Worked Example: Mutating a Nanobody Against an HTH marR-Type Domain

The target is an HTH marR-type domain-containing protein from Actinomycetes.

Target sequence: MSSETPSIAHDGRHSKEAELRRQLGAEVRALQSATDAVDAATAERLGINRTDLHCLDVLTQRDSAAPSELAAALGLTTGSVTAMLDRLARLGYLTREPDPQDRRKSVVRATEETRRGAADLYGPLAEEGAALMARYSLPELELLVDFLRRNRELQERHAERLRERAG

Starting nanobody, numbered sequentially along the chain: QVQLQESGGGLVQPGGSLRLSCAASGSIRRFLGMGWYRQPPGKQREWVATIFINDKIKYADSVKGRFAISRDNAKNTVYLQMNDLKPEDTAVYYCNALGRYSVSWGQGTQVTVSS

Computed backbone of the complex, before any changes:
């Protein structure tokens, strides 16, 4: 038996740090997968595809949007946006009206039924999320925001690198 | 982004009533719901009530039958009518607004129930 295993305490601390770093990466990937599962289930329930769902998500978080803004937010061509908006309008999820200040343009809005339906779909998640966040102190929230922001930016930079290679 | 400002707190005797207001700096139609939390002295913040954009309302068991939440979309304001107040209702009351992945909080208003 070793009475001189001094590196065990040091190795334990380094091993715990390595495990936590691994766990952080695993949780980021698991969260992405869990969010994707929510999106897939929601899209199926609404009878729309995932891009359609993202459009409604953008619209319900604002008063209105121009089609060009939606195209940019969703990474779609003008033709693809037009087809998507036609489909969603037929389903009653959004409306399009001429822009009061430029009638050649249109303004897209989520319908009231869509906004109310979002509460049915996401209300429990939002409630539980608020309760979850209420458990953390201010410094803990600052750290979480910093980590999540940096991780998001890392992913965005890499996604752009991949698109540039394809082009 | 949207700022929330609570008002209406104060000192009240047991059995009394207060009405809290939460005014938002912008349209509350963009939120899934709005609600109230409270933080009693020395305790963690706890949920009180939520009103959703589809008009569904939920209350914590400890306040059911005594508190009533309501909303005025034209004024971008949510209210909490607090009746039959008890010393254990003493807390800082915080308004919140619920987005899909985000929560906006007010600065809080003190409610003190004591004789």
């Amino acid at each position: 038996m070793s009475s001189e295993t001094p590196s065990i305490a040091h190795d334990g601390r380094h091993s715990k740090e390595a495990e936590l770093r691994r766990q952080l990466g695993a949780e980021v990937r698991a969260l992405q997968s869990a969010t994707d599962a929510v999106d897939a289930a929601t899209a199926e329930r609404l009878g729309i595809n995932r891009t359609d769902l993202h459009c409604l998500d953008v619209l319900t978080q604002r008063d209105s949007a121009a089609p060009s803004e939606l195209a940019a937010a969703l990474g779609l061509t003008t033709g693809s946006v037009t087809a998507m908006l036609d489909r969603l309008a037929r389903l009653g999820y959004l409306t399009r009206e001429p822009d009061p200040q430029d009638r050649r343009k249109s303004v897209v809005r989520a319908t009231e039924e869509t906004r109310r339906g979002a509460a049915d779909l996401y209300g429990p998640l939002a409630e539980e999320g608020a309760a979850l966040m209420a458990r953390y102190s201010l410094p803990e929230l600052e750290l979480l925001v910093d980590f999540l922001r940096r991780n998001r930016e890392l992913q965005e930079r890499h996604a752009e690198r991949l698109r540039e290679r394809a082009g | 982004q949207v700022q929330l400002q609570e008002s209406g707190g104060g000192l009240v005797q047991p059995g009394g009533s207060l009405r809290l207001s939460c005014a938002a700096s912008g349209s509350i139609r963009r939120f899934l719901g709005m609600g109230w939390y409270r933080q009693p002295p020395g305790k963690q913040r706890e949920w009180v009530a939520t009103i959703f954009i589809n008009d569904k309302i939920k209350y914590a068991d400890s306040v059911k039958g005594r508190f009533a939440i309501s909303r005025d979309n034209a004024k971008n304001t949510v209210y909490l009518q607090m009746n039959d107040l008890k010393p254990e209702d003493t807390a800082v009351y915080y308004c919140n607004a619920l987005g899909r992945y985000s929560v906006s909080w007010g600065q809080g208003t003190q409610v003190t129930v004591s004789s």

Every structure and every effect on binding described here comes from computed prediction, a reasonable guess at best; nothing was measured.

1. The first variant carries Y to F at position 101, in CDR3. In the starting design, Y101 makes only light contact with T35, L125 and M133 of the target. Applied to the working design, the mutation is predicted to be binding-neutral, so Y101 stays. F101 grazes D57 and M133 instead. The two side chains differ by one hydroxyl, and with contacts this thin, losing it probably costs little.

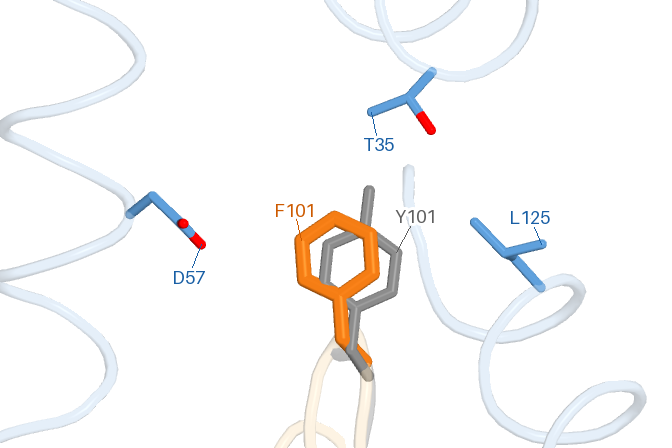
Y to F at position 101, with the old side chain in gray, the new one in orange and target residues T35, D57 and L125 in blue. Throughout, dashed lines are the polar contacts of just the one model drawn; some don't hold up in repeat predictions, and the text doesn't count them.

2. The next mutation is L to M at position 32, in CDR1, where L32 rests against A118 and Y122 of the target. The variant's affinity probably sinks below that of the working design, which keeps L32. M32 still covers A118 and Y122 and adds A119, but binder residues F52 and N54 lose their contact with A119, and R30 loses Q61. The greasy character is retained, so the deficit may lie in these disturbed neighbors.

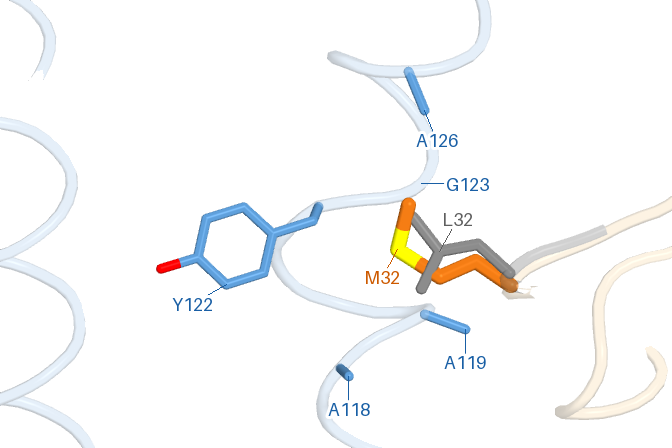
L to M at position 32, near target residues A118, A119, Y122, G123 and A126.

3. Position 32 is now changed from L to Y, replacing the same contacts with A118 and Y122. Y32 on the binder: predicted binding is flat against the working design, and L32 is retained. The ring reaches A118, A119, Y122 and G123, while T50 hydrogen-bonds to E127 and L98 also meets E127. F52 and N54 lose A119 here just as they do with M32, so that loss alone cannot explain the weaker M variant. The ring's broader contact may compensate.

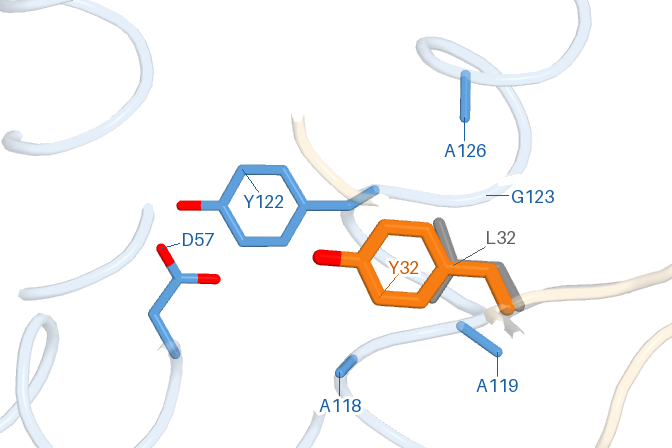
L to Y at position 32, with target residues D57, A118, A119, Y122, G123 and A126.

4. A larger aromatic follows: L to W at position 32, again in place of a side chain lying on A118 and Y122. Entry for this variant against the target: a large predicted regression from the working design, so L32 remains. The model finds no placement it trusts, which leaves no new contacts to interpret. Since Y is tolerated here, aromaticity is an unlikely culprit; the extra bulk of W is the more plausible one.

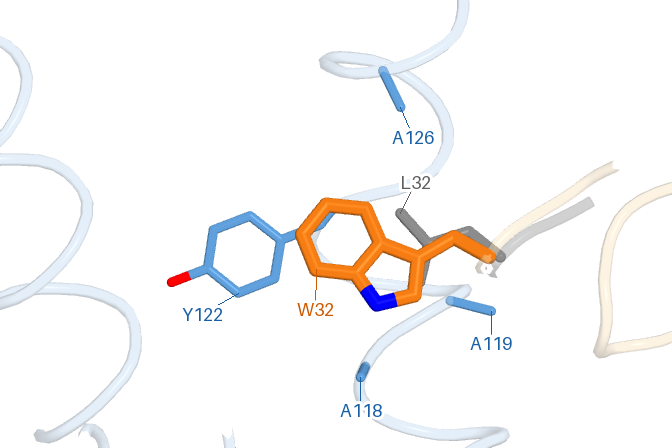
L to W at position 32, beside target residues A118, A119, Y122 and A126.

5. Attention moves to CDR3, with G to N at position 99. G99 merely brushes A126 of the target. For this variant, predicted affinity relative to the working design stays level, and G99 is kept. N99 touches A126 and Q61, both lightly. A polar side chain appears to be accommodated at this edge, but it finds no substantial partner, which fits the absence of any gain.

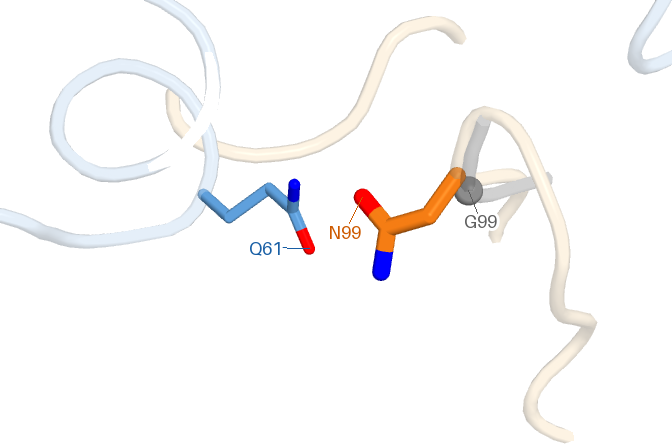
G to N at position 99, with target residue Q61.

6. Position 32 returns, this time with L to S, exchanging a greasy side chain on A118 and Y122 for a small polar one. The variant's predicted binding falls far short of the working design, and L32 stays in place. Again the model yields no reliable pose, so contacts cannot be compared. The likely reason is that S is too small and too polar to replace the hydrophobic cover L gives those two target residues.

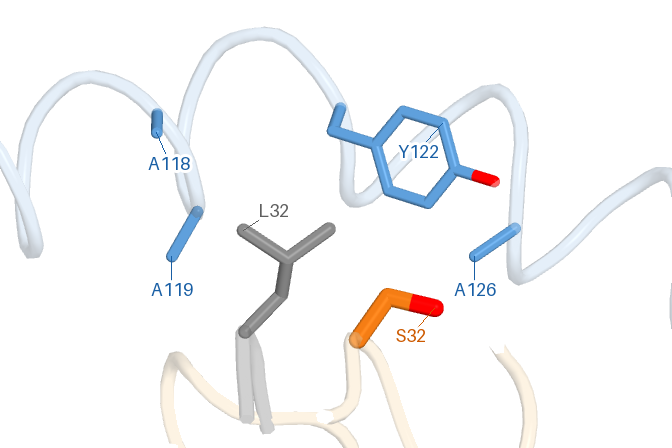
L to S at position 32, near target residues A118, A119, Y122 and A126.

7. The next mutation is R to N at position 30, in CDR1. R30 lies along Q61 and R62 of the target. Applied to the working design, it is predicted to favor binding, and N30 is carried forward. N30 keeps both contacts and adds hydrogen bonds to D63 and R115, though F52 loses A119. A neutral amide can hydrogen-bond with acidic and basic residues alike, which probably suits a site that offers both.

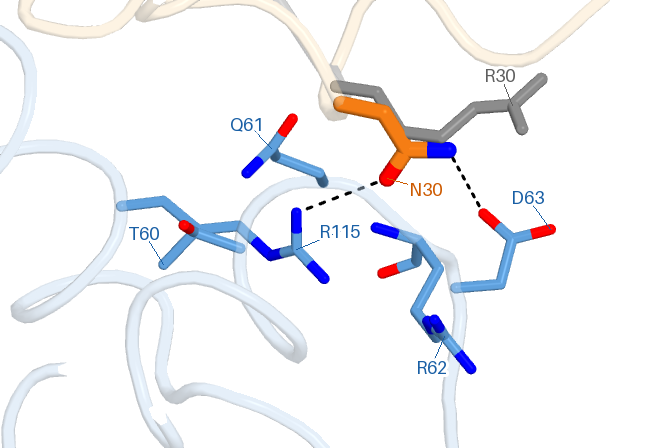
R to N at position 30, with target residues T60, Q61, R62, D63 and R115.

8. In CDR3, R becomes I at position 100. R100 forms a salt bridge with D57 of the target and also lies against D57 and Y122. The variant's affinity probably stays level with the working design, which retains R100. I100 gives up D57 entirely but holds on to Y122. Hydrophobic contact with that aromatic ring may offset the lost charge pairing.

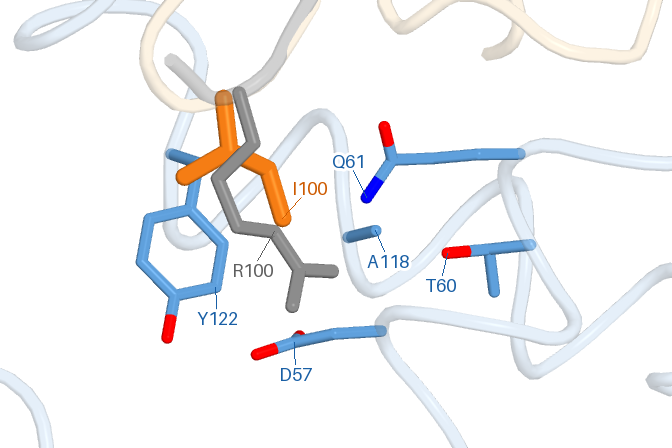
R to I at position 100, with target residues D57, T60, Q61, A118 and Y122.

9. The CDR2 mutation I to G at position 53 removes a side chain that sits against R115 of the target. G53 on the binder: predicted binding is up against the working design, and the mutation is carried forward. G53 itself only skims R116 and A119. Nearby, T50 gains a hydrogen bond and close contact with E127, and F52 reaches P124. Removing a bulky hydrophobic group from beside a charged arginine may let these neighbors settle better.

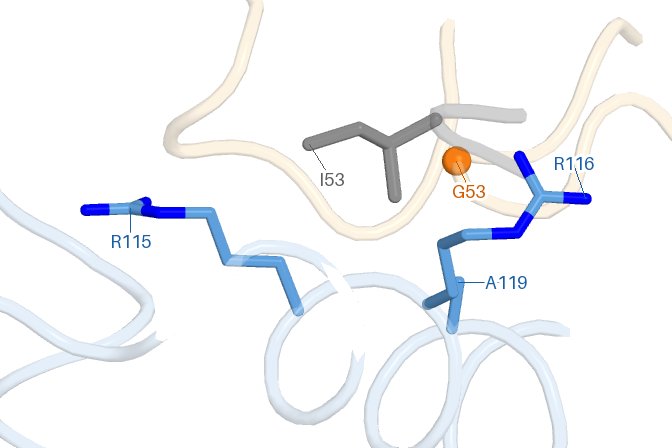
I to G at position 53, with target residues R115, R116 and A119.

10. Position 32 is tested with a charge, L to R. In the current working design L32 covers A118, Y122 and G123 of the target. Entry for this variant against the target: a large predicted regression from the working design, and L32 holds its place. No dependable pose emerges, so the contacts are silent. A long, positively charged side chain is probably a poor substitute for L in this largely nonpolar patch.

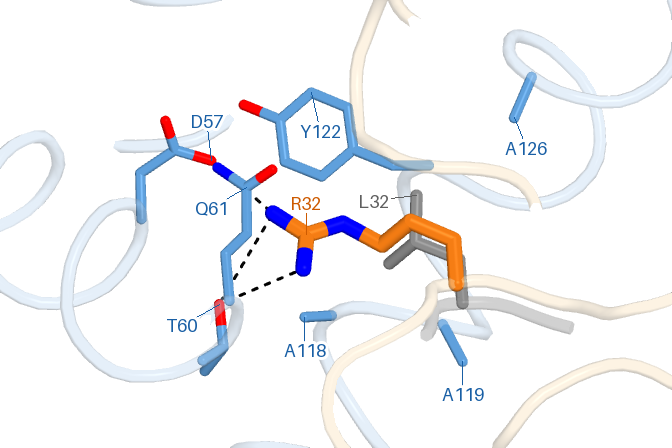
L to R at position 32, with target residues D57, T60, Q61, A118, A119, Y122 and A126.

11. At position 58, in CDR2, K is replaced by N. K58 makes a salt bridge with E127 of the target. For this variant, predicted affinity relative to the working design rises, and N58 is carried forward. N58 hydrogen-bonds to E127 instead. Y37 gains a hydrogen bond to the backbone of A131 and W47 comes to rest on E127, while N54 loses its hydrogen bond to D120. The shorter side chain may leave W47 more room, though the contacts do not fully account for the gain.

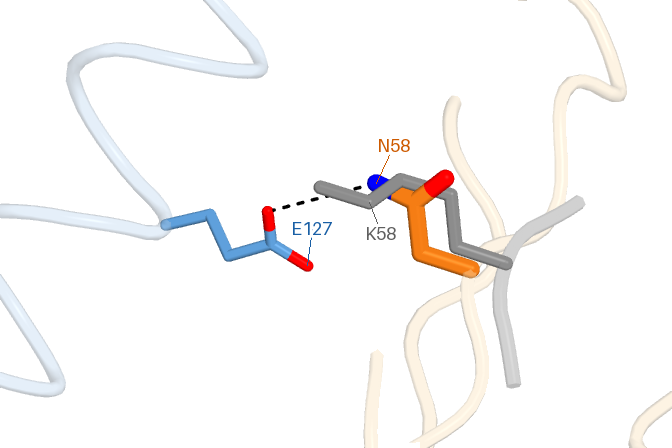
K to N at position 58, with target residue E127.

12. In CDR1, R becomes K at position 29. R29 has a salt bridge with E112 of the target and a backbone hydrogen bond to R115, whose like charge lies close by. The variant's predicted binding parallels that of the working design, and R29 stays. K29 preserves the backbone hydrogen bond but loses the salt bridge; the close approach of like charges also disappears. That lost attraction and eased repulsion may roughly cancel.

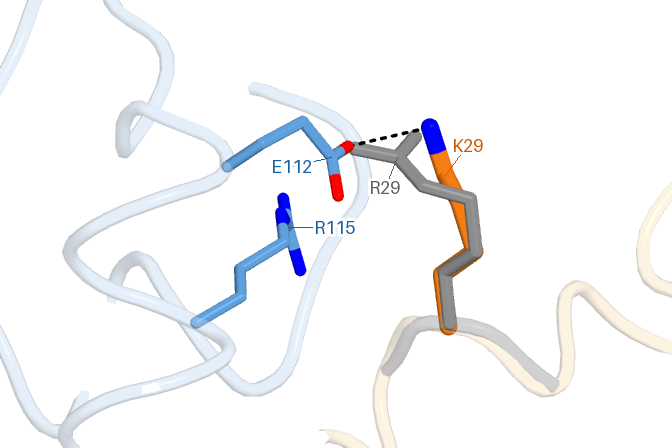
R to K at position 29, with target residues E112 and R115.

13. The CDR2 mutation N to R at position 54 replaces a residue that contacts R116 and A119 of the target and hydrogen-bonds to R116 through its own backbone. Applied to the working design, it is predicted to disfavor binding strongly, so N54 is kept. R54 loses all of those contacts and is left with its charge near that of R116. W47 also leaves E127, and F52 leaves P124. Repulsion between the two arginines is the likely reason.

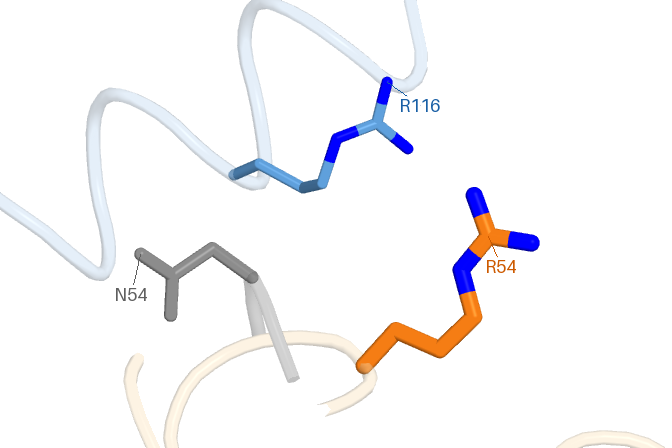
N to R at position 54, with the old binder laid onto the new pose and target residue R116.

14. Position 29 is revisited with R to Q, removing the charge that pairs with the target's E112 and sits near R115. The variant's affinity probably stays level with the working design, and R29 remains. Q29 hydrogen-bonds to E112, and the backbone hydrogen bond to R115 survives. As with K29, a weaker link to E112 may be balanced by relief from the like charge of R115.

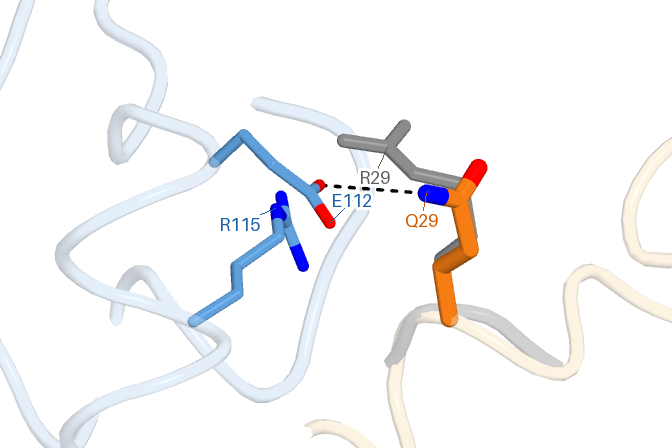
R to Q at position 29, with target residues E112 and R115.

15. The carried-forward N30 is now changed to D. N30 lies on Q61 and R62 of the target and hydrogen-bonds to D63 and R115. D30 on the binder: predicted binding is far down against the working design, which keeps N30. D30 still meets Q61 and R62, gains a salt bridge with R115 and hydrogen-bonds to the backbone of D63. These contacts look favorable and do not explain the drop; the acid's negative charge near that of D63 may contribute.

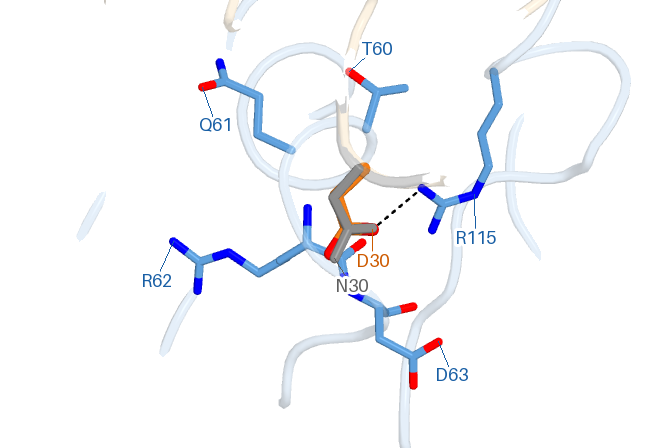
N to D at position 30, with target residues T60, Q61, R62, D63 and R115.

16. Position 100 is changed from R to E. R100 has salt bridges with D39 and D57 of the target, and both contacts and hydrogen-bonds to Y122. Entry for this variant against the target: a predicted regression from the working design, and R100 is retained. E100 loses those contacts and places its negative charge near D57, while Y101 loses its hydrogen bond to D57. Repulsion between the acids is the probable cause.

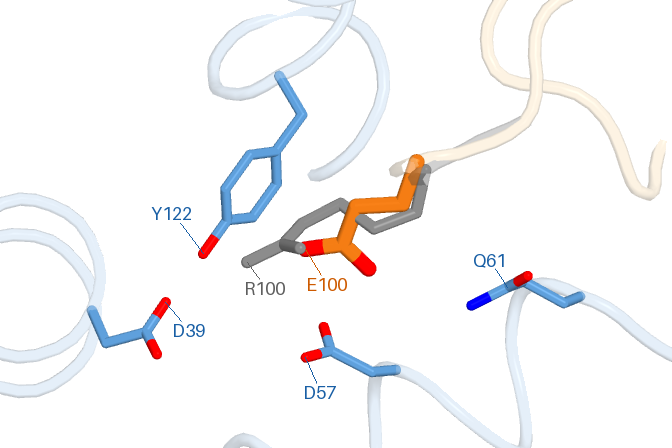
R to E at position 100, with target residues D39, D57, Q61 and Y122.

17. Y to F at position 101 is tried again, now that the surroundings have changed: Y101 hydrogen-bonds to D57 of the target and lies against it. For this variant, predicted affinity relative to the working design stays level, and Y101 is kept. F101 only skims D57, and W47 loses E127. Those losses would suggest weaker binding, so the contacts do not explain the result; the hydrogen bond may simply contribute little overall.

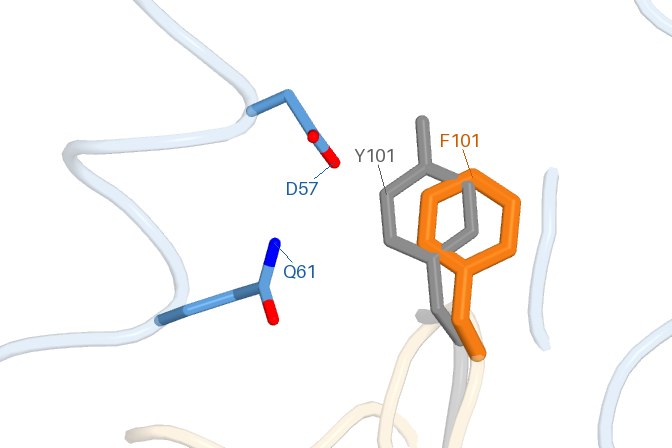
Y to F at position 101 in the later working design, with target residues D57 and Q61.

The overall best is the working design carrying N30, G53 and N58, predicted to bind far better than the starting nanobody.

Final sequence: QVQLQESGGGLVQPGGSLRLSCAASGSIRNFLGMGWYRQPPGKQREWVATIFGNDKINYADSVKGRFAISRDNAKNTVYLQMNDLKPEDTAVYYCNALGRYSVSWGQGTQVTVSS

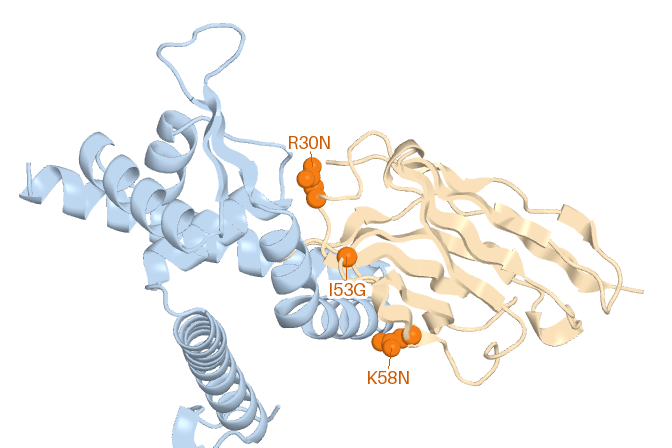
The whole final complex, with the target in pale blue, the binder in pale orange and the side chains that differ from the start as orange spheres.

What does this target want from a binder? At position 32, the predictions favor L or Y over the nonpolar patch of A118, Y122 and G123; M is weaker, and W, S and R are best avoided. Position 30 favors a neutral amide beside D63 and R115, not an acid. At position 53, G is preferred to I, and at position 58, N to K, although part of each gain may come from neighboring residues. Position 54 should stay free of positive charge near R116. Position 100, facing D39, D57 and Y122, accepts R or I but not an acid. Positions 29, 99 and 101 are more forgiving: each tolerates the substitutions tried. D55, which forms a salt bridge with R116, and F52, L98 and V103, which supply nonpolar contact, also appear to carry the interface, but no mutation tests them. Above all, matching charge to the local surface matters, yet a new salt bridge or hydrogen bond does not by itself promise stronger predicted binding.